# Nanobody variants against a HicB-like antitoxin

The target was a bacterial protein containing a HicB-like antitoxin domain.

Target sequence: MPSSYSYSVILEPQEGGGFTVLVPALPEVVTEGDTEQEALANAEEAIRAVLAYRRDQGRAPPSDAHPEIRYVTVAA

Starting nanobody, numbered sequentially along the chain: QLQLVESGGGLVQAGGSMRLSCAASGSISNIFMGWHRQAPGKQRELVAAIKGFITLYDDSVKGRFTISRDNTKNTVYLQMNSLKVEDTAVYYCARLDISEDPKWYWGQGTQVTVSS

A model of the two together, with the target as the first chain:
């Protein structure tokens, strides 16, 4: 049976172009790419590798973390 | 079939460094390779993995351990710096096989002991 899992990712633009990708539900995964598309493709491969590792441990794929973005203002 | 041989383990003082090597019997250029470790009484855990420019690290080792590879020698390395007693474990070189059912396979392991 086909199945798929969706995970929220955070794209952090790099100063020289490109992106770093963080996966809140799978903190082992930190990838990058020169474009958004490349960075997301690398994240997919890394996620699959981590899920295989977790399955070897008898662990089910985690639920997505559903991260939320908020602002906190501090006095300078 | 791809065989994996670890080397470089041993005894090291806390705060020290050690480099592990894993020689593969064939090409590793298109394979996720990695290092897993197992401390006594604990589950085996992923430490680091690499495929191309993709690297993965457990949070407990980020900034201290670096995985690298040399495709011309079919060898994967784990540089371990700022070692802690809790890093004591058997370290296994591992590969990901995704041909049918994705699964990590690992070698015989090499003991790393960090003394205080």
């Amino acid at each position: 049976m086909p199945s798929s899992y969706s995970y929220s990712v955070i794209l952090e633009p790099q100063e020289g172009g490109g992106f770093t990708v963080l996966v809140p539900a799978l903190p082992e995964v930190v990838t990058e790419g020169d474009t958004e598309q490349e960075a997301l493709a690398n994240a997919e491969e890394a996620i699959r590798a981590v899920l295989a590792y977790r399955r070897d441990q008898g662990r089910a794929p985690p639920s997505d973390a559903h991260p939320e973005i908020r602002y906190v203002t501090v006095a300078a | 079939q791809l065989q994996l041989v670890e080397s470089g383990g041993g005894l090291v003082q806390a705060g020290g460094s050690m480099r592990l090597s894993c020689a593969a019997s064939g090409s590793i250029s298109n394979i996720f390779m990695g290092w897993h470790r197992q401390a006594p009484g604990k589950q085996r855990e992923l430490v680091a993995a690499i495929k191309g420019f993709i690297t993965l690290y457990d949070d407990s080792v980020k900034g201290r351990f670096t995985i690298s590879r040399d495709n011309t020698k079919n060898t994967v390395y784990l540089q371990m710096n700022s070692l802690k007693v809790e890093d004591t474990a058997v370290y296994y070189c591992a590969r990901l096989d995704i041909s049918e059912d994705p699964k990590w396979y690992w070698g015989q392991g090499t003991q790393v002991t960090v003394s205080s």

All structures and outcomes here were computed rather than measured, and real binding may differ.

## Trial 1: F32I/K103F

The binder's Phe32 in CDR1 became isoleucine, and Lys103 in CDR3 became phenylalanine. The starting design had no reliable placement on the target, so its contacts were unknown. The predicted result was impaired binding. The variant could not be placed reliably either, leaving no structural explanation.

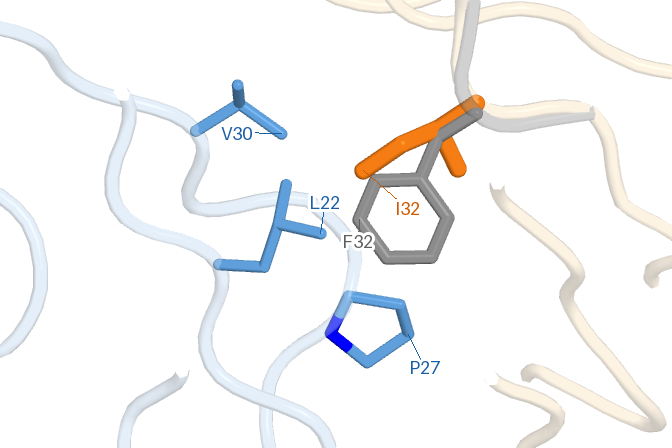
F32I near target Leu22, Pro27 and Val30, with the old binder overlaid on the new pose (old side chain gray, new one orange, target residues blue). Each close-up shows one of several predicted models, with close polar atoms joined by dashes; the discussion ignores those that don't recur across predictions.

## Trial 2: I54R

Ile54 in the binder's CDR2, with no known partners, was exchanged for a long, positively charged arginine. Carrying I54R, the nanobody was predicted to be a weaker binder than the running best, still the starting design. Where the arginine would sit remained uncertain.

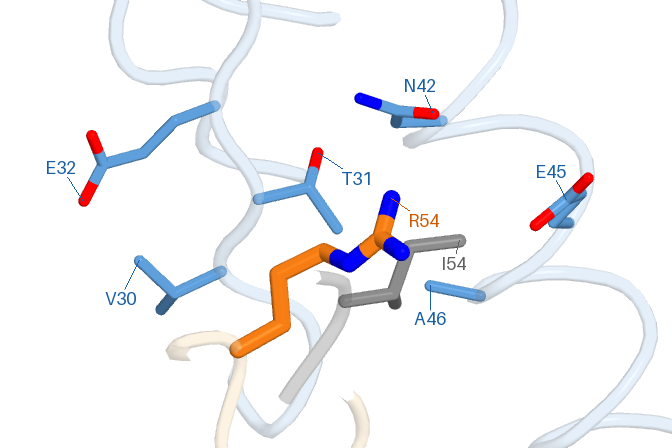
I54R with target Val30, Thr31, Glu32, Asn42, Glu45 and Ala46.

## Trial 3: F32Y/K51R/L56R

The binder's Phe32 gained a hydroxyl, while Lys51 and Leu56 in CDR2 both became arginine. Bearing these substitutions, it was expected to bind less strongly than the starting design. No trustworthy pose emerged, and the three effects could not be separated.

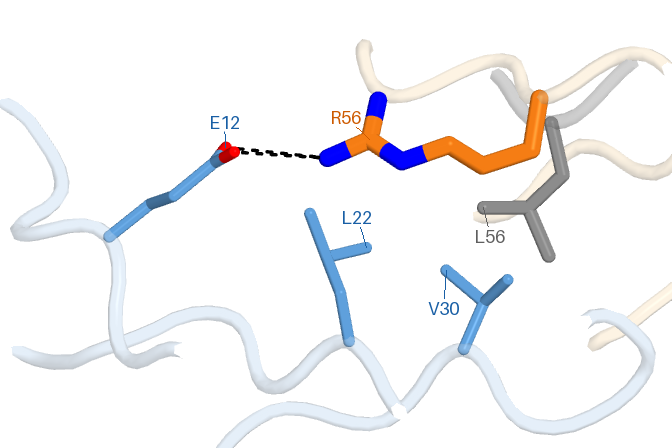
L56R near target Glu12, Leu22 and Val30, with the old binder overlaid on the new pose.

## Trial 4: F32R/I54L

The binder was changed by putting a charged arginine in place of the Phe32 ring and swapping Ile54 for its isomer leucine. What followed was a drop in predicted binding. With neither design convincingly docked, contacts could not account for it.

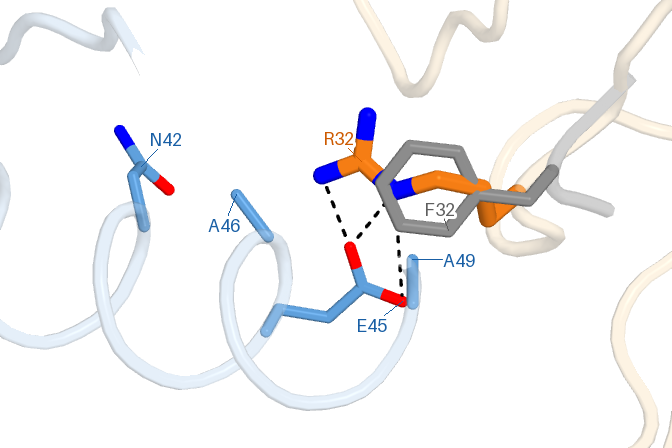
F32R with target Asn42, Glu45, Ala46 and Ala49.

## Trial 5: F32I/I54E/L56V

Three hydrophobic binder residues changed: Phe32 to isoleucine, Ile54 to acidic glutamate and Leu56 to the shorter valine. This variant was computed to be a weaker binder than the running best. Its position on the target was unresolved, as was the cause.

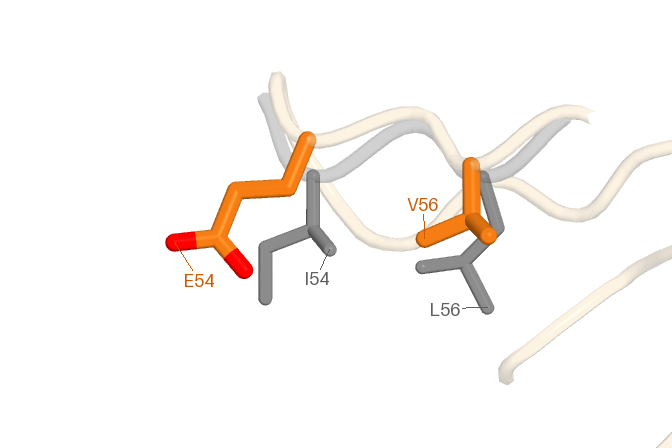
L56V and I54E, with the old binder overlaid on the new pose and no target residue near enough to draw.

## Trial 6: K51H/L56I/D101E

In the binder's CDR2, Lys51 became histidine and Leu56 became isoleucine, while Asp101 in CDR3 was lengthened to glutamate. With these mutations, the binder was modelled as binding less strongly. There was again no dependable interface to interpret, and the starting design stayed the running best.

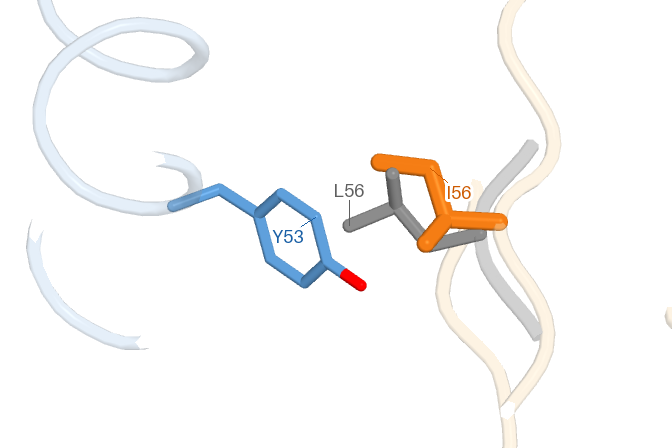
L56I near target Tyr53, with the old binder overlaid on the new pose.

## Trial 7: T55F

Thr55, a small polar residue in the binder's CDR2 with no assignable contacts, was changed to phenylalanine. A large enhancement of predicted binding followed, and T55F was carried forward.

The binder now took a well-defined pose. Phe55 lay against Val30 in a target loop, and the two backbones shared a hydrogen bond. Threonine has the same backbone groups, so the benefit probably came from the ring covering the hydrophobic valine and helping to hold CDR2 alongside the loop.

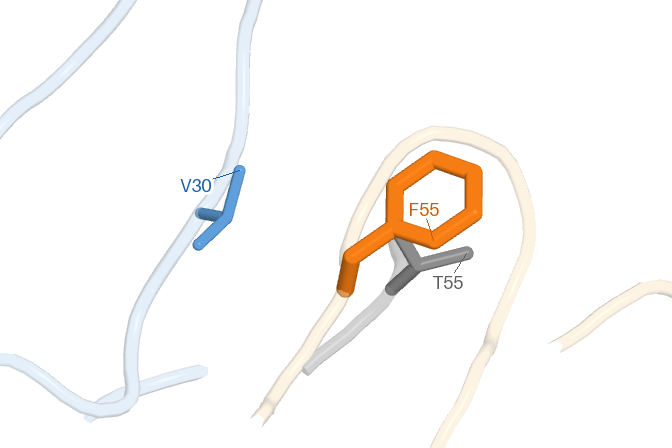
T55F with target Val30.

## Trial 8: L56Y/I98Y

Tyrosine replaced both the binder's Leu56, which had nestled among target Val29, Ala46 and Val50, and its CDR3 residue Ile98, which had touched target Arg48. Carrying both, the nanobody was predicted to be a far weaker binder than the running best.

The defined pose was lost. A ring at position 56 may have been too bulky for the space between the target's loop and helix, although this trial alone could not separate the mutations.

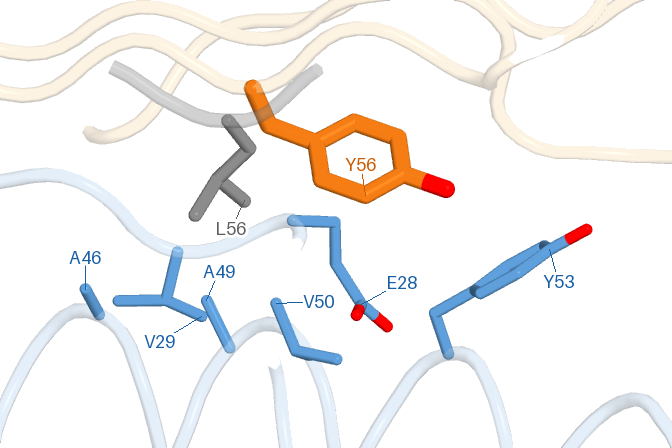
L56Y with target Glu28, Val29, Ala46, Ala49, Val50 and Tyr53.

## Trial 9: K51L

The binder's Lys51, which had rested against Glu45 on the target helix and formed a salt bridge with it, became leucine. Bearing K51L, the binder was expected to bind much less strongly, and the mutation was dropped.

The variant could not be placed with confidence. Leucine offers hydrocarbon surface but cannot pair with a carboxylate, which suggested that the salt bridge was an important anchor.

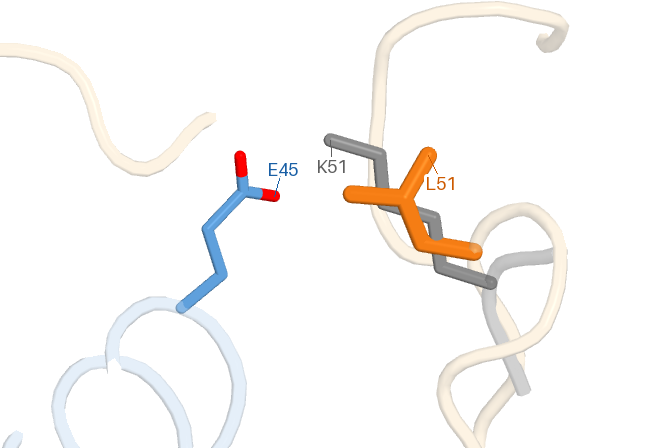
K51L with target Glu45.

## Trial 10: I98L/S99E

In the binder's CDR3, Ile98 became leucine and Ser99 became glutamate. Ile98 had leaned on target Arg48, whereas Ser99 had no consistent partner. The computed effect was enhanced binding, and both mutations joined the running best.

Leu98 reached target Glu45 as well as Arg48, and the binder's Leu96 picked up a contact with target Ala52. Leucine's different branching may have seated CDR3 better against the helix. Glu99 made no lasting contact, but it was not tested separately and could have contributed.

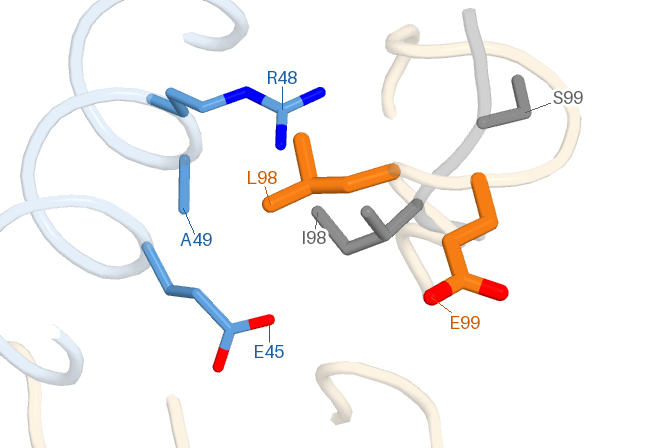
I98L/S99E with target Glu45, Arg48 and Ala49.

## Trial 11: L56H/W104N

Histidine replaced the binder's Leu56, next to target Val29, Ala46 and Val50, and asparagine replaced Trp104 in CDR3. The tryptophan had covered target Ala52 and Tyr53 and hydrogen-bonded to the Ala49 backbone, while its own backbone bonded to target Asp56. The variant was predicted to be a far weaker binder than the running best.

No reliable pose remained. Both mutations put polar groups where hydrophobic packing had been, and either could have caused the loss.

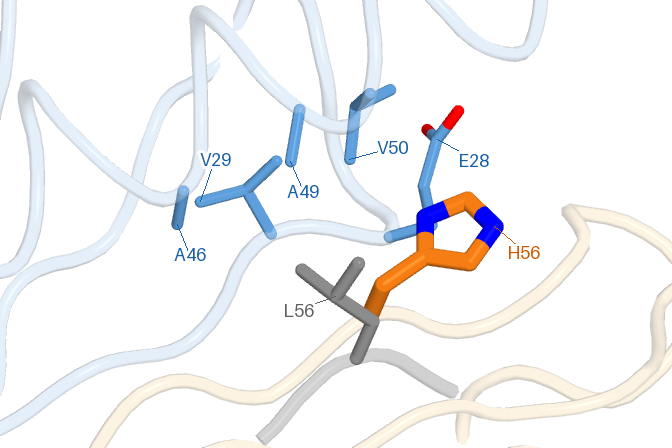
L56H with target Glu28, Val29, Ala46, Ala49 and Val50.

## Trial 12: L56Y

The binder's Leu56, still in contact with target Val29, Ala46 and Val50, became tyrosine with no accompanying change. With this substitution, the binder was modelled as binding much less strongly.

It no longer settled into a clear position. L56Y was thus sufficient for a loss like that in trial 8, probably because a rigid phenol ring did not fit among these small aliphatic side chains. The separate effect of I98Y remained unknown.

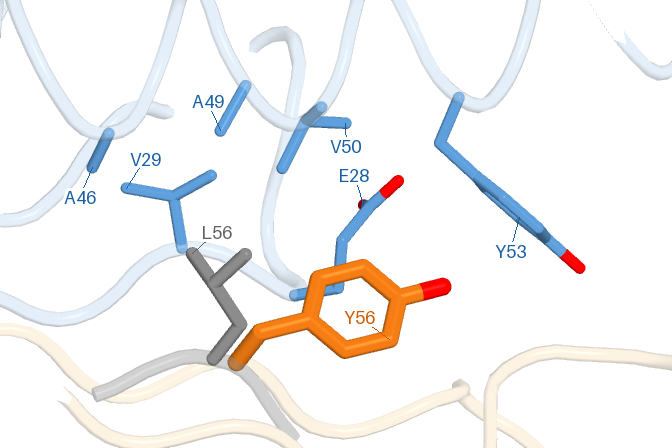
L56Y with target Glu28, Val29, Ala46, Ala49, Val50 and Tyr53.

## Trial 13: F53P/F55Y/Y57F

In the binder's CDR2, Phe53 became proline, Phe55 tyrosine and Tyr57 phenylalanine. Their backbones had hydrogen-bonded to target Thr31, Val30 and Glu28 respectively, and residues 55 and 57 had both pressed against Val30. Predicted binding improved, and all three mutations were carried forward.

The new residues made the same contacts, so these did not explain the gain. Proline may have stiffened CDR2 in a suitable shape, but no variant isolated that mutation.

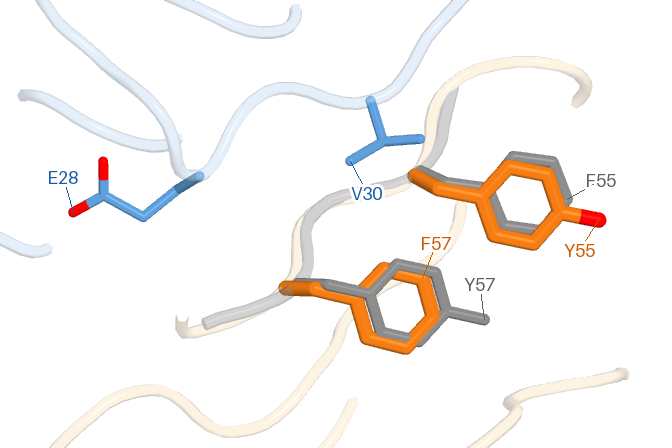
F55Y and Y57F with target Glu28 and Val30.

## Trial 14: L56M

Flexible, unbranched methionine replaced the binder's Leu56, which had spanned Val29 on the target loop and Ala46 and Val50 on the helix. Carrying L56M, the nanobody was expected to be a weaker binder than the running best.

Met56 touched target Ala49 and Val50 but gave up Val29 and Ala46. Hydrophobicity alone seemed insufficient, with leucine's shape better able to engage loop and helix together.

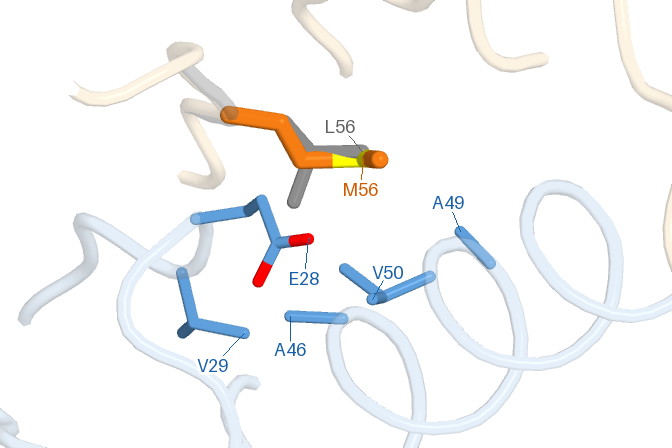
L56M with target Glu28, Val29, Ala46, Ala49 and Val50.

## Trial 15: L56V

The binder's Leu56, in the same cluster of target Val29, Ala46 and Val50, was shortened to valine. Bearing L56V, the binder was predicted to bind less strongly, so leucine stayed.

Val56 met target Glu28 and Val50 and was apparently too short to reach Val29 and Ala46. In the binder's framework, Gln43 also lost its packing against target Gln57, as did Leu46 against target Glu28, suggesting that the effect spread across the interface.

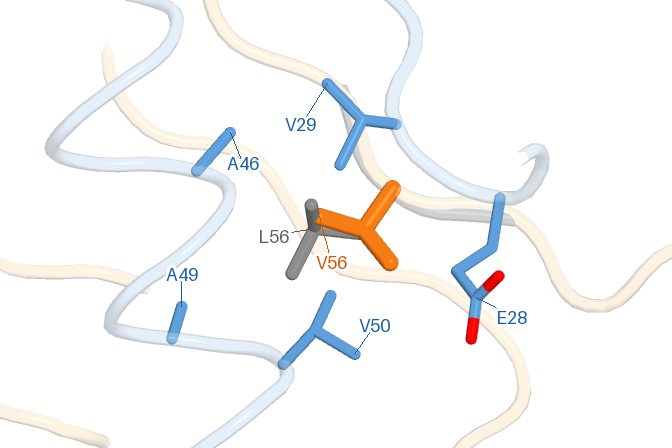
L56V with target Glu28, Val29, Ala46, Ala49 and Val50.

## Trial 16: F32Y/P53E

The binder's Phe32, which had lain against target Glu45 and Ala49, became tyrosine. Its Pro53, whose backbone had bonded to target Thr31, became glutamate. The computed consequence was impaired binding, and neither mutation was kept.

Tyr32 retained the packing and added a hydrogen bond to the Glu45 backbone. Glu53 kept the Thr31 bond but sat near the target's likewise negative Glu32. Elsewhere, binder Leu56 lost target Ala46, and binder Leu98 traded target Glu45 for Ala49. Charge repulsion, loss of proline's rigidity or the altered packing may have outweighed the added bond.

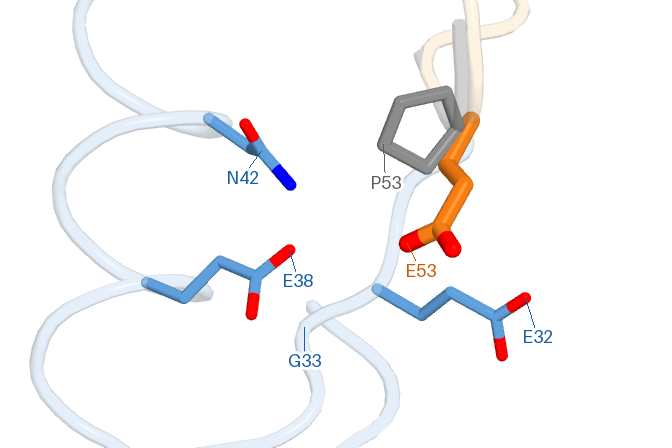
P53E with target Glu32, Gly33, Glu38 and Asn42.

## Trial 17: Y55F

The binder's Tyr55, which had engaged target Val30 through packing and a backbone hydrogen bond, was returned to phenylalanine. The variant was predicted to bind about as well as the running best, which kept its tyrosine.

Phe55 preserved both interactions, so the hydroxyl appeared dispensable. The gain in trial 13 therefore more likely came from F53P, Y57F or both.

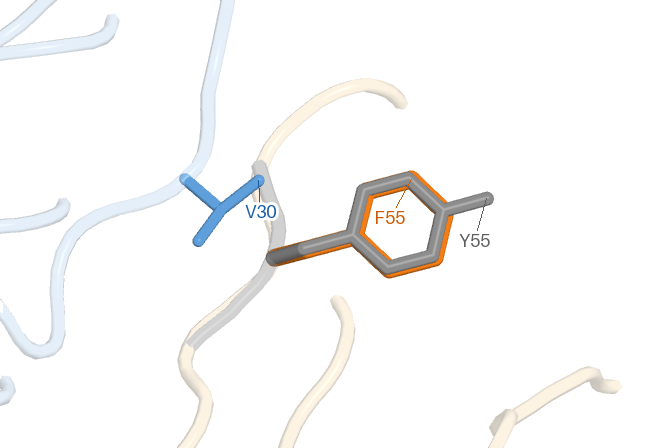
Y55F with target Val30.

## Trial 18: L56D/L98N

Aspartate replaced the binder's Leu56, which had contacted target Val29, Ala46 and Val50, and asparagine replaced its Leu98, which had contacted target Glu45 and Arg48. With these substitutions, the binder was expected to bind far less strongly.

Its placement became uncertain. Burying a carboxylate among nonpolar residues was probably costly, though reduced packing at position 98 may also have mattered.

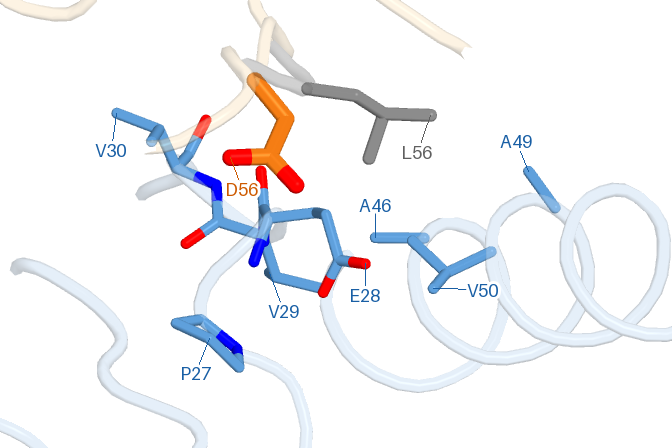
L56D near target Val29, Ala46, Ala49 and Val50, with the variant overlaid on the earlier design's pose.

## Final design: F53P/T55Y/Y57F/I98L/S99E

The variant from trial 13 ranked highest overall, with predicted binding far better than that of the starting design.

Final sequence: QLQLVESGGGLVQAGGSMRLSCAASGSISNIFMGWHRQAPGKQRELVAAIKGPIYLFDDSVKGRFTISRDNTKNTVYLQMNSLKVEDTAVYYCARLDLEEDPKWYWGQGTQVTVSS

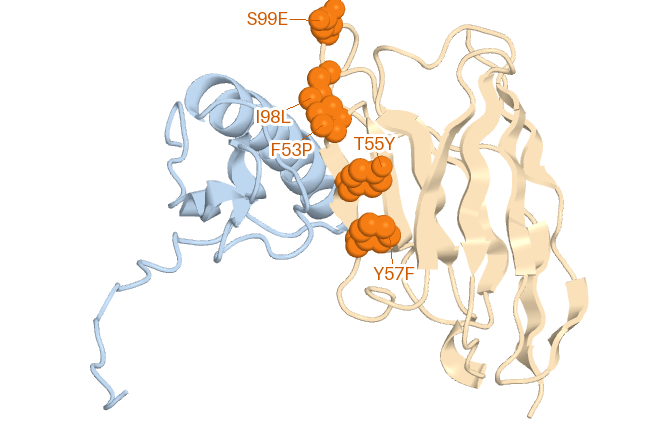
The final complex, with the target pale blue, the binder pale orange and the F53P/T55Y/Y57F/I98L/S99E side chains as orange spheres.

## What the predictions favored

The predictions favored a CDR2 running alongside the target loop, with backbone hydrogen bonds from binder positions 53, 55 and 57 to target Thr31, Val30 and Glu28. An aromatic ring at position 55, against Val30, gave the clearest gain, and phenylalanine and tyrosine served about equally. Pro53 and Phe57 were supported only as part of a combined change.

Between the target's loop and helix, binder position 56 was best filled by leucine, which reached Val29, Ala46 and Val50 together. On the helix, the predictions favored binder Lys51 paired with target Glu45, surrounded by hydrophobic packing from binder Phe32, Ile54, Leu96 and Leu98. The binder's Trp104, His36 and Leu46 gathered around target Tyr53. The individual contributions of these surrounding residues were less certain, since none was changed alone in a design with a defined pose.

The changes to avoid, by these predictions, were trading the charge of Lys51 for leucine and putting a bulky tyrosine at position 56, where even methionine and valine fell short. Combinations that placed polar residues at binder positions 56, 98 and 104, or an acid at position 53 near target Glu32, were also disfavored.